# Fitting a nanobody to an acidic patch on a DUF2513 protein

This site on a DUF2513 domain-containing protein is a chemically awkward one. Its loops and helices are crowded with aspartates and glutamates, mixed with a few basic and hydrophobic side chains. A binder that strips water from such a surface has to repay the cost through hydrogen bonds, charge pairing or close packing.

Target sequence: MKRDWELIRKIMLAIEASPCDMQVSSFSIKDYDPEIVGYHIKLLSDALLVEAINSSSDETMYEYYAQDLTLAGHEFLDNIRSDTNWNKIKTLIKSKGGELTFETIKAAASYMIVKLFS

Starting nanobody (VHH): EVQLVESGGGVVQPGGSLRLSCAASGFTFSSAYLYWYRQAAGIERELIASISRSGSTRYVDSVKGRFTISRDNSENTMYLQMNSLRAEDTGLYYCAAMRYDEDIGYYDSYWGQGTLVTVSS

Predicted complex (target, then binder):
Amino acid sequence: MKRDWELIRKIMLAIEASPCDMQVSSFSIKDYDPEIVGYHIKLLSDALLVEAINSSSDETMYEYYAQDLTLAGHEFLDNIRSDTNWNKIKTLIKSKGGELTFETIKAAASYMIVKLFS
Amino acid sequence: EVQLVESGGGVVQPGGSLRLSCAASGFTFSSAYLYWYRQAAGIERELIASISRSGSTRYVDSVKGRFTISRDNSENTMYLQMNSLRAEDTGLYYCAAMRYDEDIGYYDSYWGQGTLVTVSS
Repeated sequence: MKRDWELIRKIMLAIEASPCDMQVSSFSIKDYDPEIVGYHIKLLSDALLVEAINSSSDETMYEYYAQDLTLAGHEFLDNIRSDTNWNKIKTLIKSKGGELTFETIKAAASYMIVKLFS
Repeated sequence: EVQLVESGGGVVQPGGSLRLSCAASGFTFSSAYLYWYRQAAGIERELIASISRSGSTRYVDSVKGRFTISRDNSENTMYLQMNSLRAEDTGLYYCAAMRYDEDIGYYDSYWGQGTLVTVSS
């Protein structure tokens, strides 16, 4: 499966908006394939941006339940929350021939902050 | 232009069978993930079956063992064989496709208009 950064934004916003006694699951994103959603929750957990429980089985691959954003998750979401900032980040990375990754997005956001104060 | 057109819906008695078809055009069919959704009156539509590009299938528990999803990439057509139909299977059945768009870097969804299935005596 390929990374979908718009889906990553949707998942993280849903986790942030969830009441403390609710979880975002593989099934929580309307009209998305639960396997694709679960894969992206796994990616976020592997990147230490989200706390999640793996409920996958032989029958249900990529069944994940997201509990909370980590501190790093909140900070990452702050960089991509705004459509304006998100579009600037994507444009900057593309203009340098790069690919969207957690690392390139963080680097682009940091560069834009430094540029504003220089 | 992307089009998904469902057919094969109708009225059937409980315990009966129907075969739905979804004819697709305007995209590379073999590269897409394919789905059947169902919408009963007053309820949000729900995913009931999926088939991957390689033919791996998944079903929700309520249809498992009664419904079979399949795809024919040479005919650009997906099917849903529905057996042992029940009153609760009544609803509007949508075909859907998801395909990764390399140009925009995320998955696009395409939807049919739906075909009505009514299970009544």

All structures and changes in binding described here were computed rather than measured. Each design was compared with the reference, meaning the best variant up to that point. Numbering runs sequentially along each chain, not by an antibody scheme, and every substitution is in the nanobody.

## 1. F29->I/S56->T/I104->E

F29 in CDR1, S56 in CDR2 and I104 in CDR3 had no persistent contact with the target. Replacing them together was predicted to stabilize the complex greatly, and this design became the reference.

E104 formed a salt bridge with target K90, and neighboring binder G105 gained a backbone-to-backbone hydrogen bond with target W5. I29 and T56 stayed unengaged. That made E104 the likeliest contributor, although it was never tested alone.

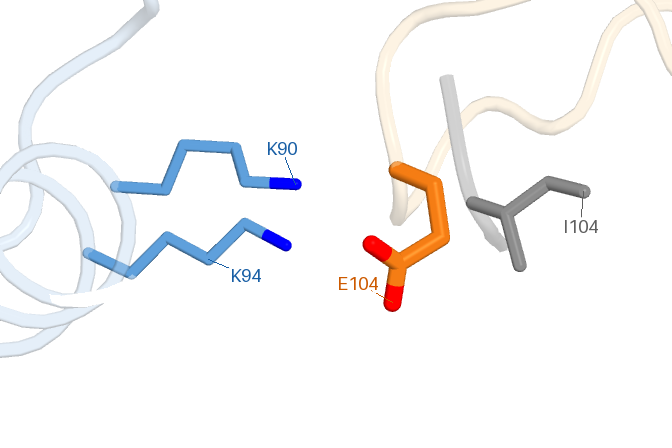
I104->E with the old side chain in gray, the new one in orange, and target K90 and K94 in blue. Here and below, any dashes link polar atoms that lie close in one sampled model; the description keeps to bonds found in a majority of the models.

## 2. Y107->D

Y107 in CDR3 lay against target K2, D4 and I36, hydrogen-bonded to the K2 backbone, and used its own backbone to bond with D4. Aspartate was predicted to destabilize the complex severely.

No reliable binding arrangement emerged. A short carboxylate probably could not replace the ring's packing, and it would add negative charge beside target D4.

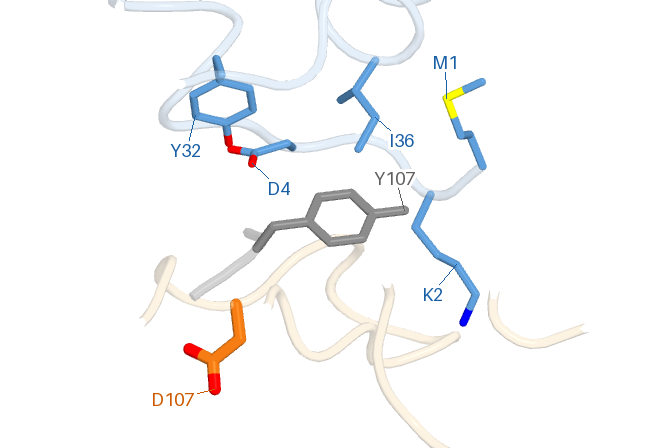
Y107->D drawn on the reference pose, with target K2, D4 and I36.

## 3. M98->L/Y100->E

In CDR3, M98 rested on target Y32 and I36, while Y100 contacted target K2 and R3 and hydrogen-bonded to the R3 backbone. The prediction for this pair was a large destabilization.

The nanobody could not be placed with confidence. Losing the aromatic ring was the more drastic chemical change, but branched leucine may also have fitted poorly where flexible methionine had been.

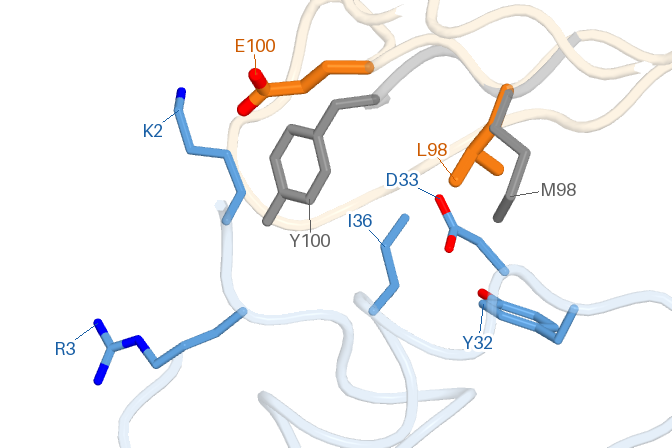
M98->L/Y100->E drawn on the reference pose, with target K2, R3, Y32 and I36.

## 4. D103->G/Y106->N/Y107->D

Within CDR3, the D103 backbone hydrogen-bonded to target K94, Y106 touched target E6, and Y107 spanned target K2, D4 and I36. The combination was predicted to destabilize the complex strongly, leaving its geometry uncertain.

Y107->D had been similarly damaging alone, so the result said little about the other two substitutions.

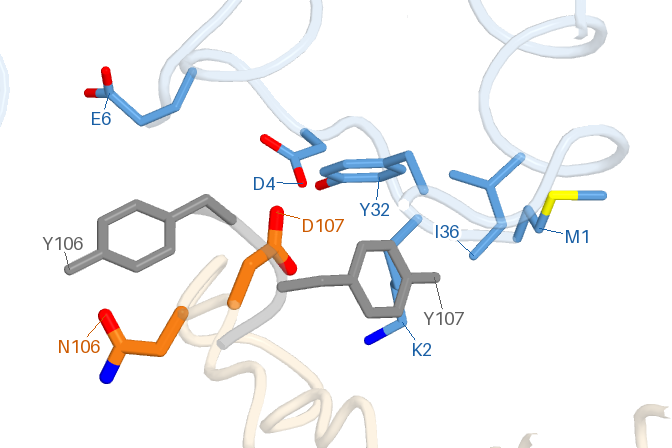
Y106->N/Y107->D drawn on the reference pose, with target K2, D4, E6 and I36.

## 5. Y35->W

Y35 in CDR1 sat against target D33 and hydrogen-bonded to it. Tryptophan was predicted to destabilize the complex.

W35 kept both interactions and also reached target D31 and Y32, while binder Y33 and E44 gained contacts. However, binder Y37 and R45 lost their packing with target D31, and binder R58 lost its salt bridge to target E35. The larger ring may have fitted only at its neighbors' expense.

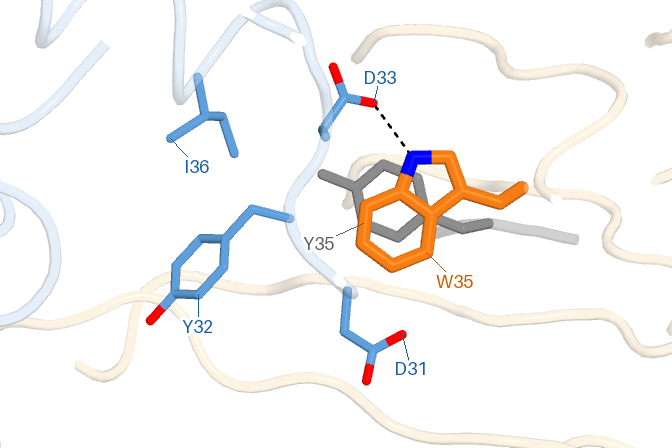
Y35->W with target D31, Y32, D33 and I36.

## 6. Y35->K/Y100->K/D103->P

Binder Y35 engaged target D33, Y100 engaged target K2 and R3, and the D103 backbone bonded to target K94. Changing all three was predicted to leave the complex far less stable.

There was no dependable pose to inspect. Lysine might seem suited to an acidic target, but position 100 faced basic residues. Lost aromatic packing or a proline-constrained CDR3 could also have been responsible.

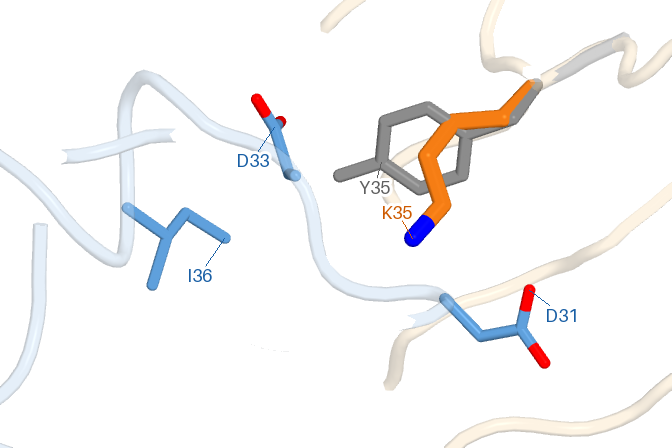
Y35->K drawn on the reference pose, with target D31, D33 and I36.

## 7. Y35->H/T56->S

Y35 contacted target D33, whereas T56, here returned to the starting serine, had no regular partner. This pair was predicted to stabilize the complex and was carried forward as the reference.

H35 preserved the packing and hydrogen bond with target D33, and S56 grazed target E35 and E59. The pose shifted, bringing binder Y33 against target D33 and I36, and binder L47 against target F27. Some contacts disappeared, including the salt bridge from binder R58 to target E35. A smaller hydrogen-bonding ring plausibly allowed better seating, though the serine may have contributed.

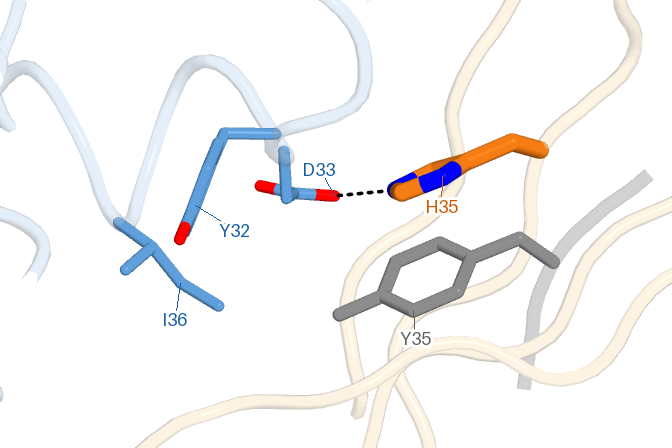
Y35->H with target Y32, D33 and I36.

## 8. R53->I

R53 in CDR2 made no lasting contact with the target. With isoleucine there, predicted stability was essentially unchanged, and the reference stayed.

I53 found no partner either, and binder M98 lost its contact with target I36 at no evident cost. Position 53 probably lay too far from the target for its charge to matter.

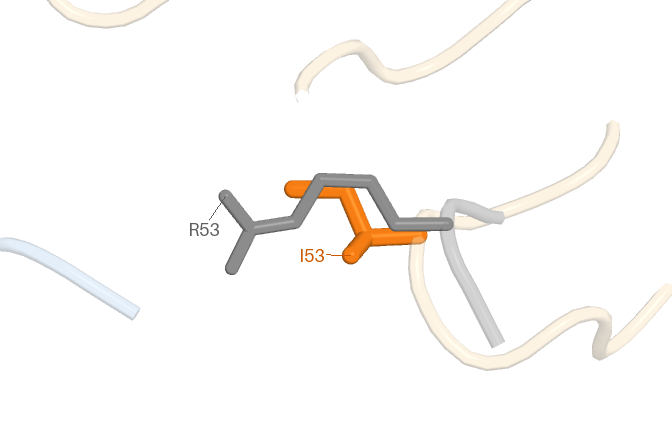
R53->I, with no target residue close enough to be drawn.

## 9. Y106->S

Y106 in CDR3 leaned on target E6. Serine was predicted neither to stabilize nor to destabilize the complex appreciably, and it was not kept.

S106 only brushed target D4. The ring's contact with target E6 therefore seemed to be worth little, even though it looked like part of the interface.

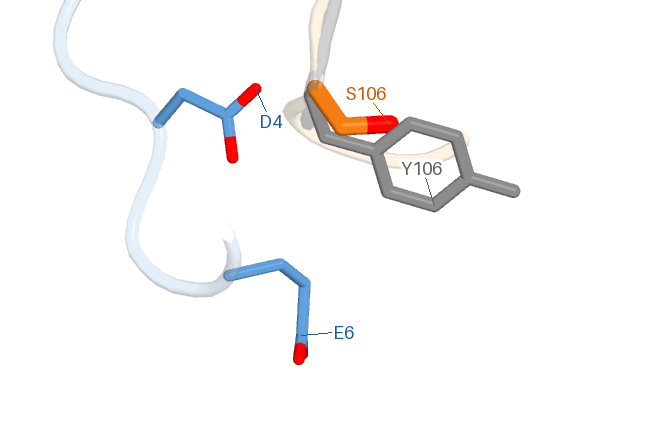
Y106->S with target D4 and E6.

## 10. S56->Y/Y59->W

In CDR2, S56 had marginal contact with target E35 and E59, as did Y59 with target F27. Enlarging both was predicted to destabilize the complex.

Y56 packed against target E59 and T60 and hydrogen-bonded to the backbone from E59 to M61, while W59 had no consistent partner. Meanwhile, binder S50 lost its packing with target P34, and binder R58 with target E35. The new bonds may have drawn CDR2 away from a better position.

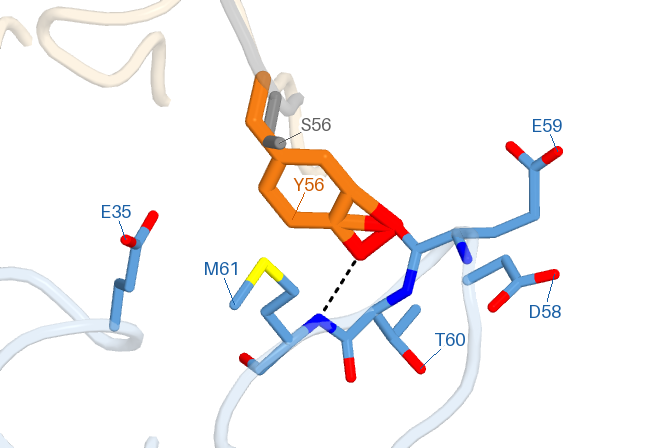
S56->Y with target E35, E59, T60 and M61.

## 11. Y100->T/E102->R/Y107->S

These CDR3 residues converged on the target's N-terminus, where both tyrosines bonded to its backbone and E102 formed a salt bridge with target K2. A large destabilization was predicted for the triple substitution.

No credible pose remained. Small hydroxyl side chains presumably lacked the reach of tyrosine, and arginine would face a like charge, but these effects could not be separated.

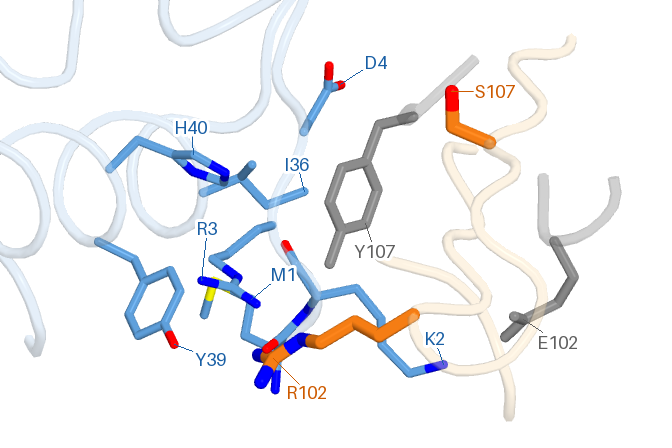
E102->R/Y107->S drawn on the reference pose, with target K2, R3, D4 and I36.

## 12. S50->P/S52->D

In CDR2, S50 touched target P34, and S52 lay just within reach of target E35. Together the substitutions were predicted to destabilize the complex.

P50 still met target P34, but D52 placed a negative charge near target E35. Binder R58 stopped packing against that glutamate, and binder M98 lost target I36. Repulsion was a likely cause, although proline could also have strained the strand.

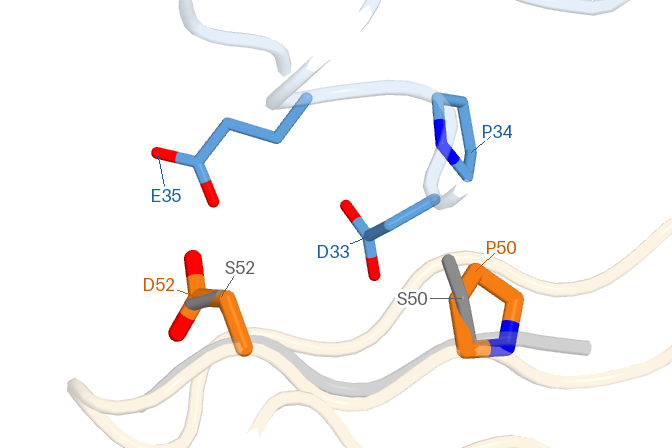
S50->P/S52->D with target D33, P34 and E35.

## 13. Y33->K

Binder Y33 in CDR1 covered target D33, E35 and I36. Lysine at this position was predicted to destabilize the complex.

K33 made salt bridges with both acids but no longer touched target I36. Binder L47 and R58 also lost target F27, and binder S50 lost target P34. Charge pairs carry a desolvation cost, and here they apparently did not make up for the missing nonpolar contact.

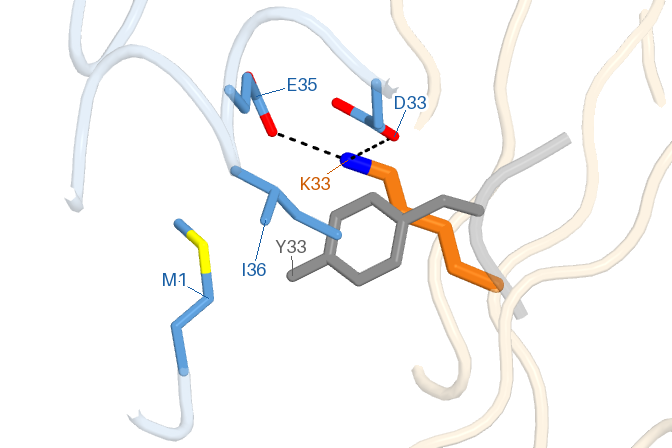
Y33->K with target D33, E35 and I36.

## 14. R58->K/Y106->R

R58 in CDR2 stretched across target F27, P34 and E35 and bonded to the backbone of target P34 and M61, while Y106 touched target E6. The pair left predicted stability about level and was not adopted.

K58 retained the packing and the bond to target M61, and R106 still lay against target E6. Lysine seemed an adequate stand-in at 58, while the added charge at 106 brought no apparent benefit.

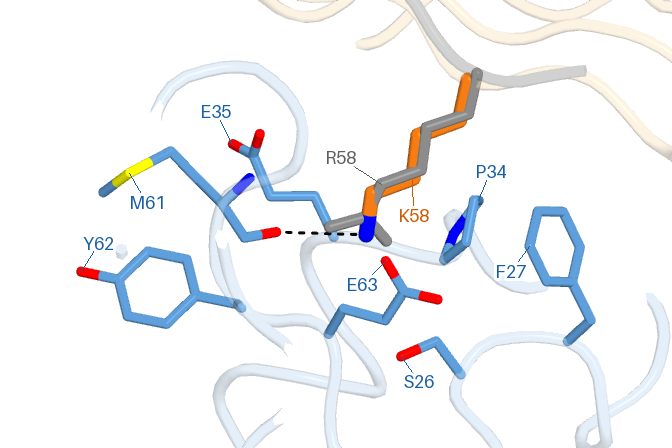
R58->K with target F27, P34, E35 and M61.

## 15. I29->F

I29 in CDR1 had no sustained target contact. Restoring the starting phenylalanine was predicted to stabilize the complex, making this design the reference.

F29 did not engage the target either, so the contacts did not explain the gain. Phenylalanine here often packs inward in nanobodies and may have supported the shape of CDR1.

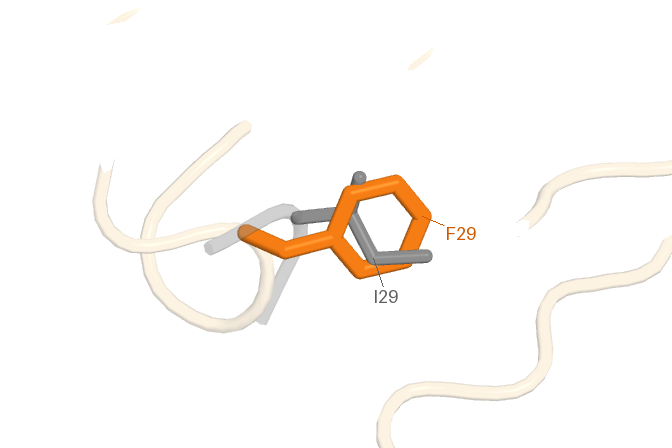
I29->F, with no target residue near enough to appear.

## 16. Y100->R/Y107->W

Both CDR3 tyrosines lay against target K2, with Y100 bonding to the backbone of target R3 and Y107 to that of K2. Their replacement was predicted to destabilize the complex sharply.

The binding geometry was unresolved. Arginine would bring positive charge to a basic segment, and tryptophan is bulkier than tyrosine and lacks its hydroxyl. Either could have accounted for the loss.

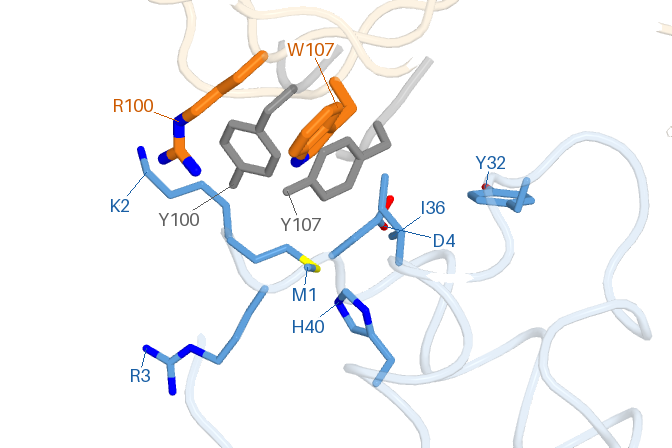
Y100->R/Y107->W drawn on the reference pose, with target K2, R3, D4 and I36.

## What this target wants from a binder

Design 15 was the best overall: EVQLVESGGGVVQPGGSLRLSCAASGFTFSSAYLHWYRQAAGIERELIASISRSGSTRYVDSVKGRFTISRDNSENTMYLQMNSLRAEDTGLYYCAAMRYDEDEGYYDSYWGQGTLVTVSS

It differed from the start only by Y35->H/I104->E and was predicted to form a much more stable complex, with moderate confidence in the modelled interface.

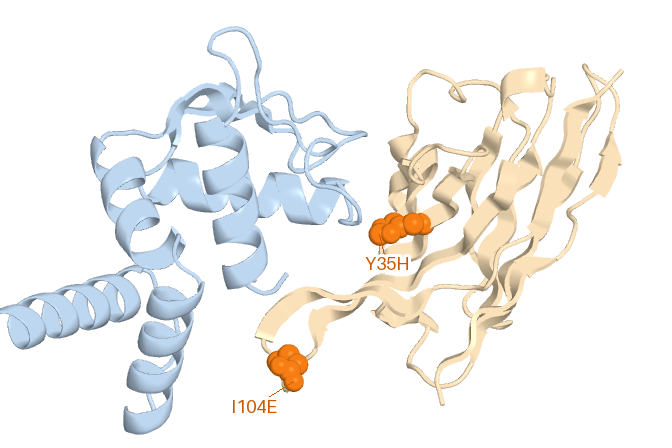
The whole final complex, with the target in pale blue, the binder in pale orange, and side chains that differ from the start as orange spheres.

The predictions favor a CDR3 that holds the target's N-terminus through Y100 and Y107, with E102 paired to target K2 and M98 lying over target Y32 and I36. Every design that replaced either tyrosine fared far worse, though only position 107 was changed alone. Glutamate at 104 accompanied a large predicted gain, but its salt bridge was not among the final contacts.

Around target D33, they favor binder Y33 for packing and a compact hydrogen-bonding ring such as histidine at 35. A long basic side chain at binder 58 suits target F27, P34 and E35, with framework L47 packing alongside and Y37, R45 and W111 surrounding target D31. Phenylalanine is preferred to isoleucine at binder 29, while positions 53 and 106 appear tolerant.

They disfavor tryptophan at binder 35 and, on the evidence of paired substitutions, extra bulk at 56 and 59 or proline at 50 with an acid at 52. They also give no support to trading aromatic packing for positive charge simply because the target is acidic.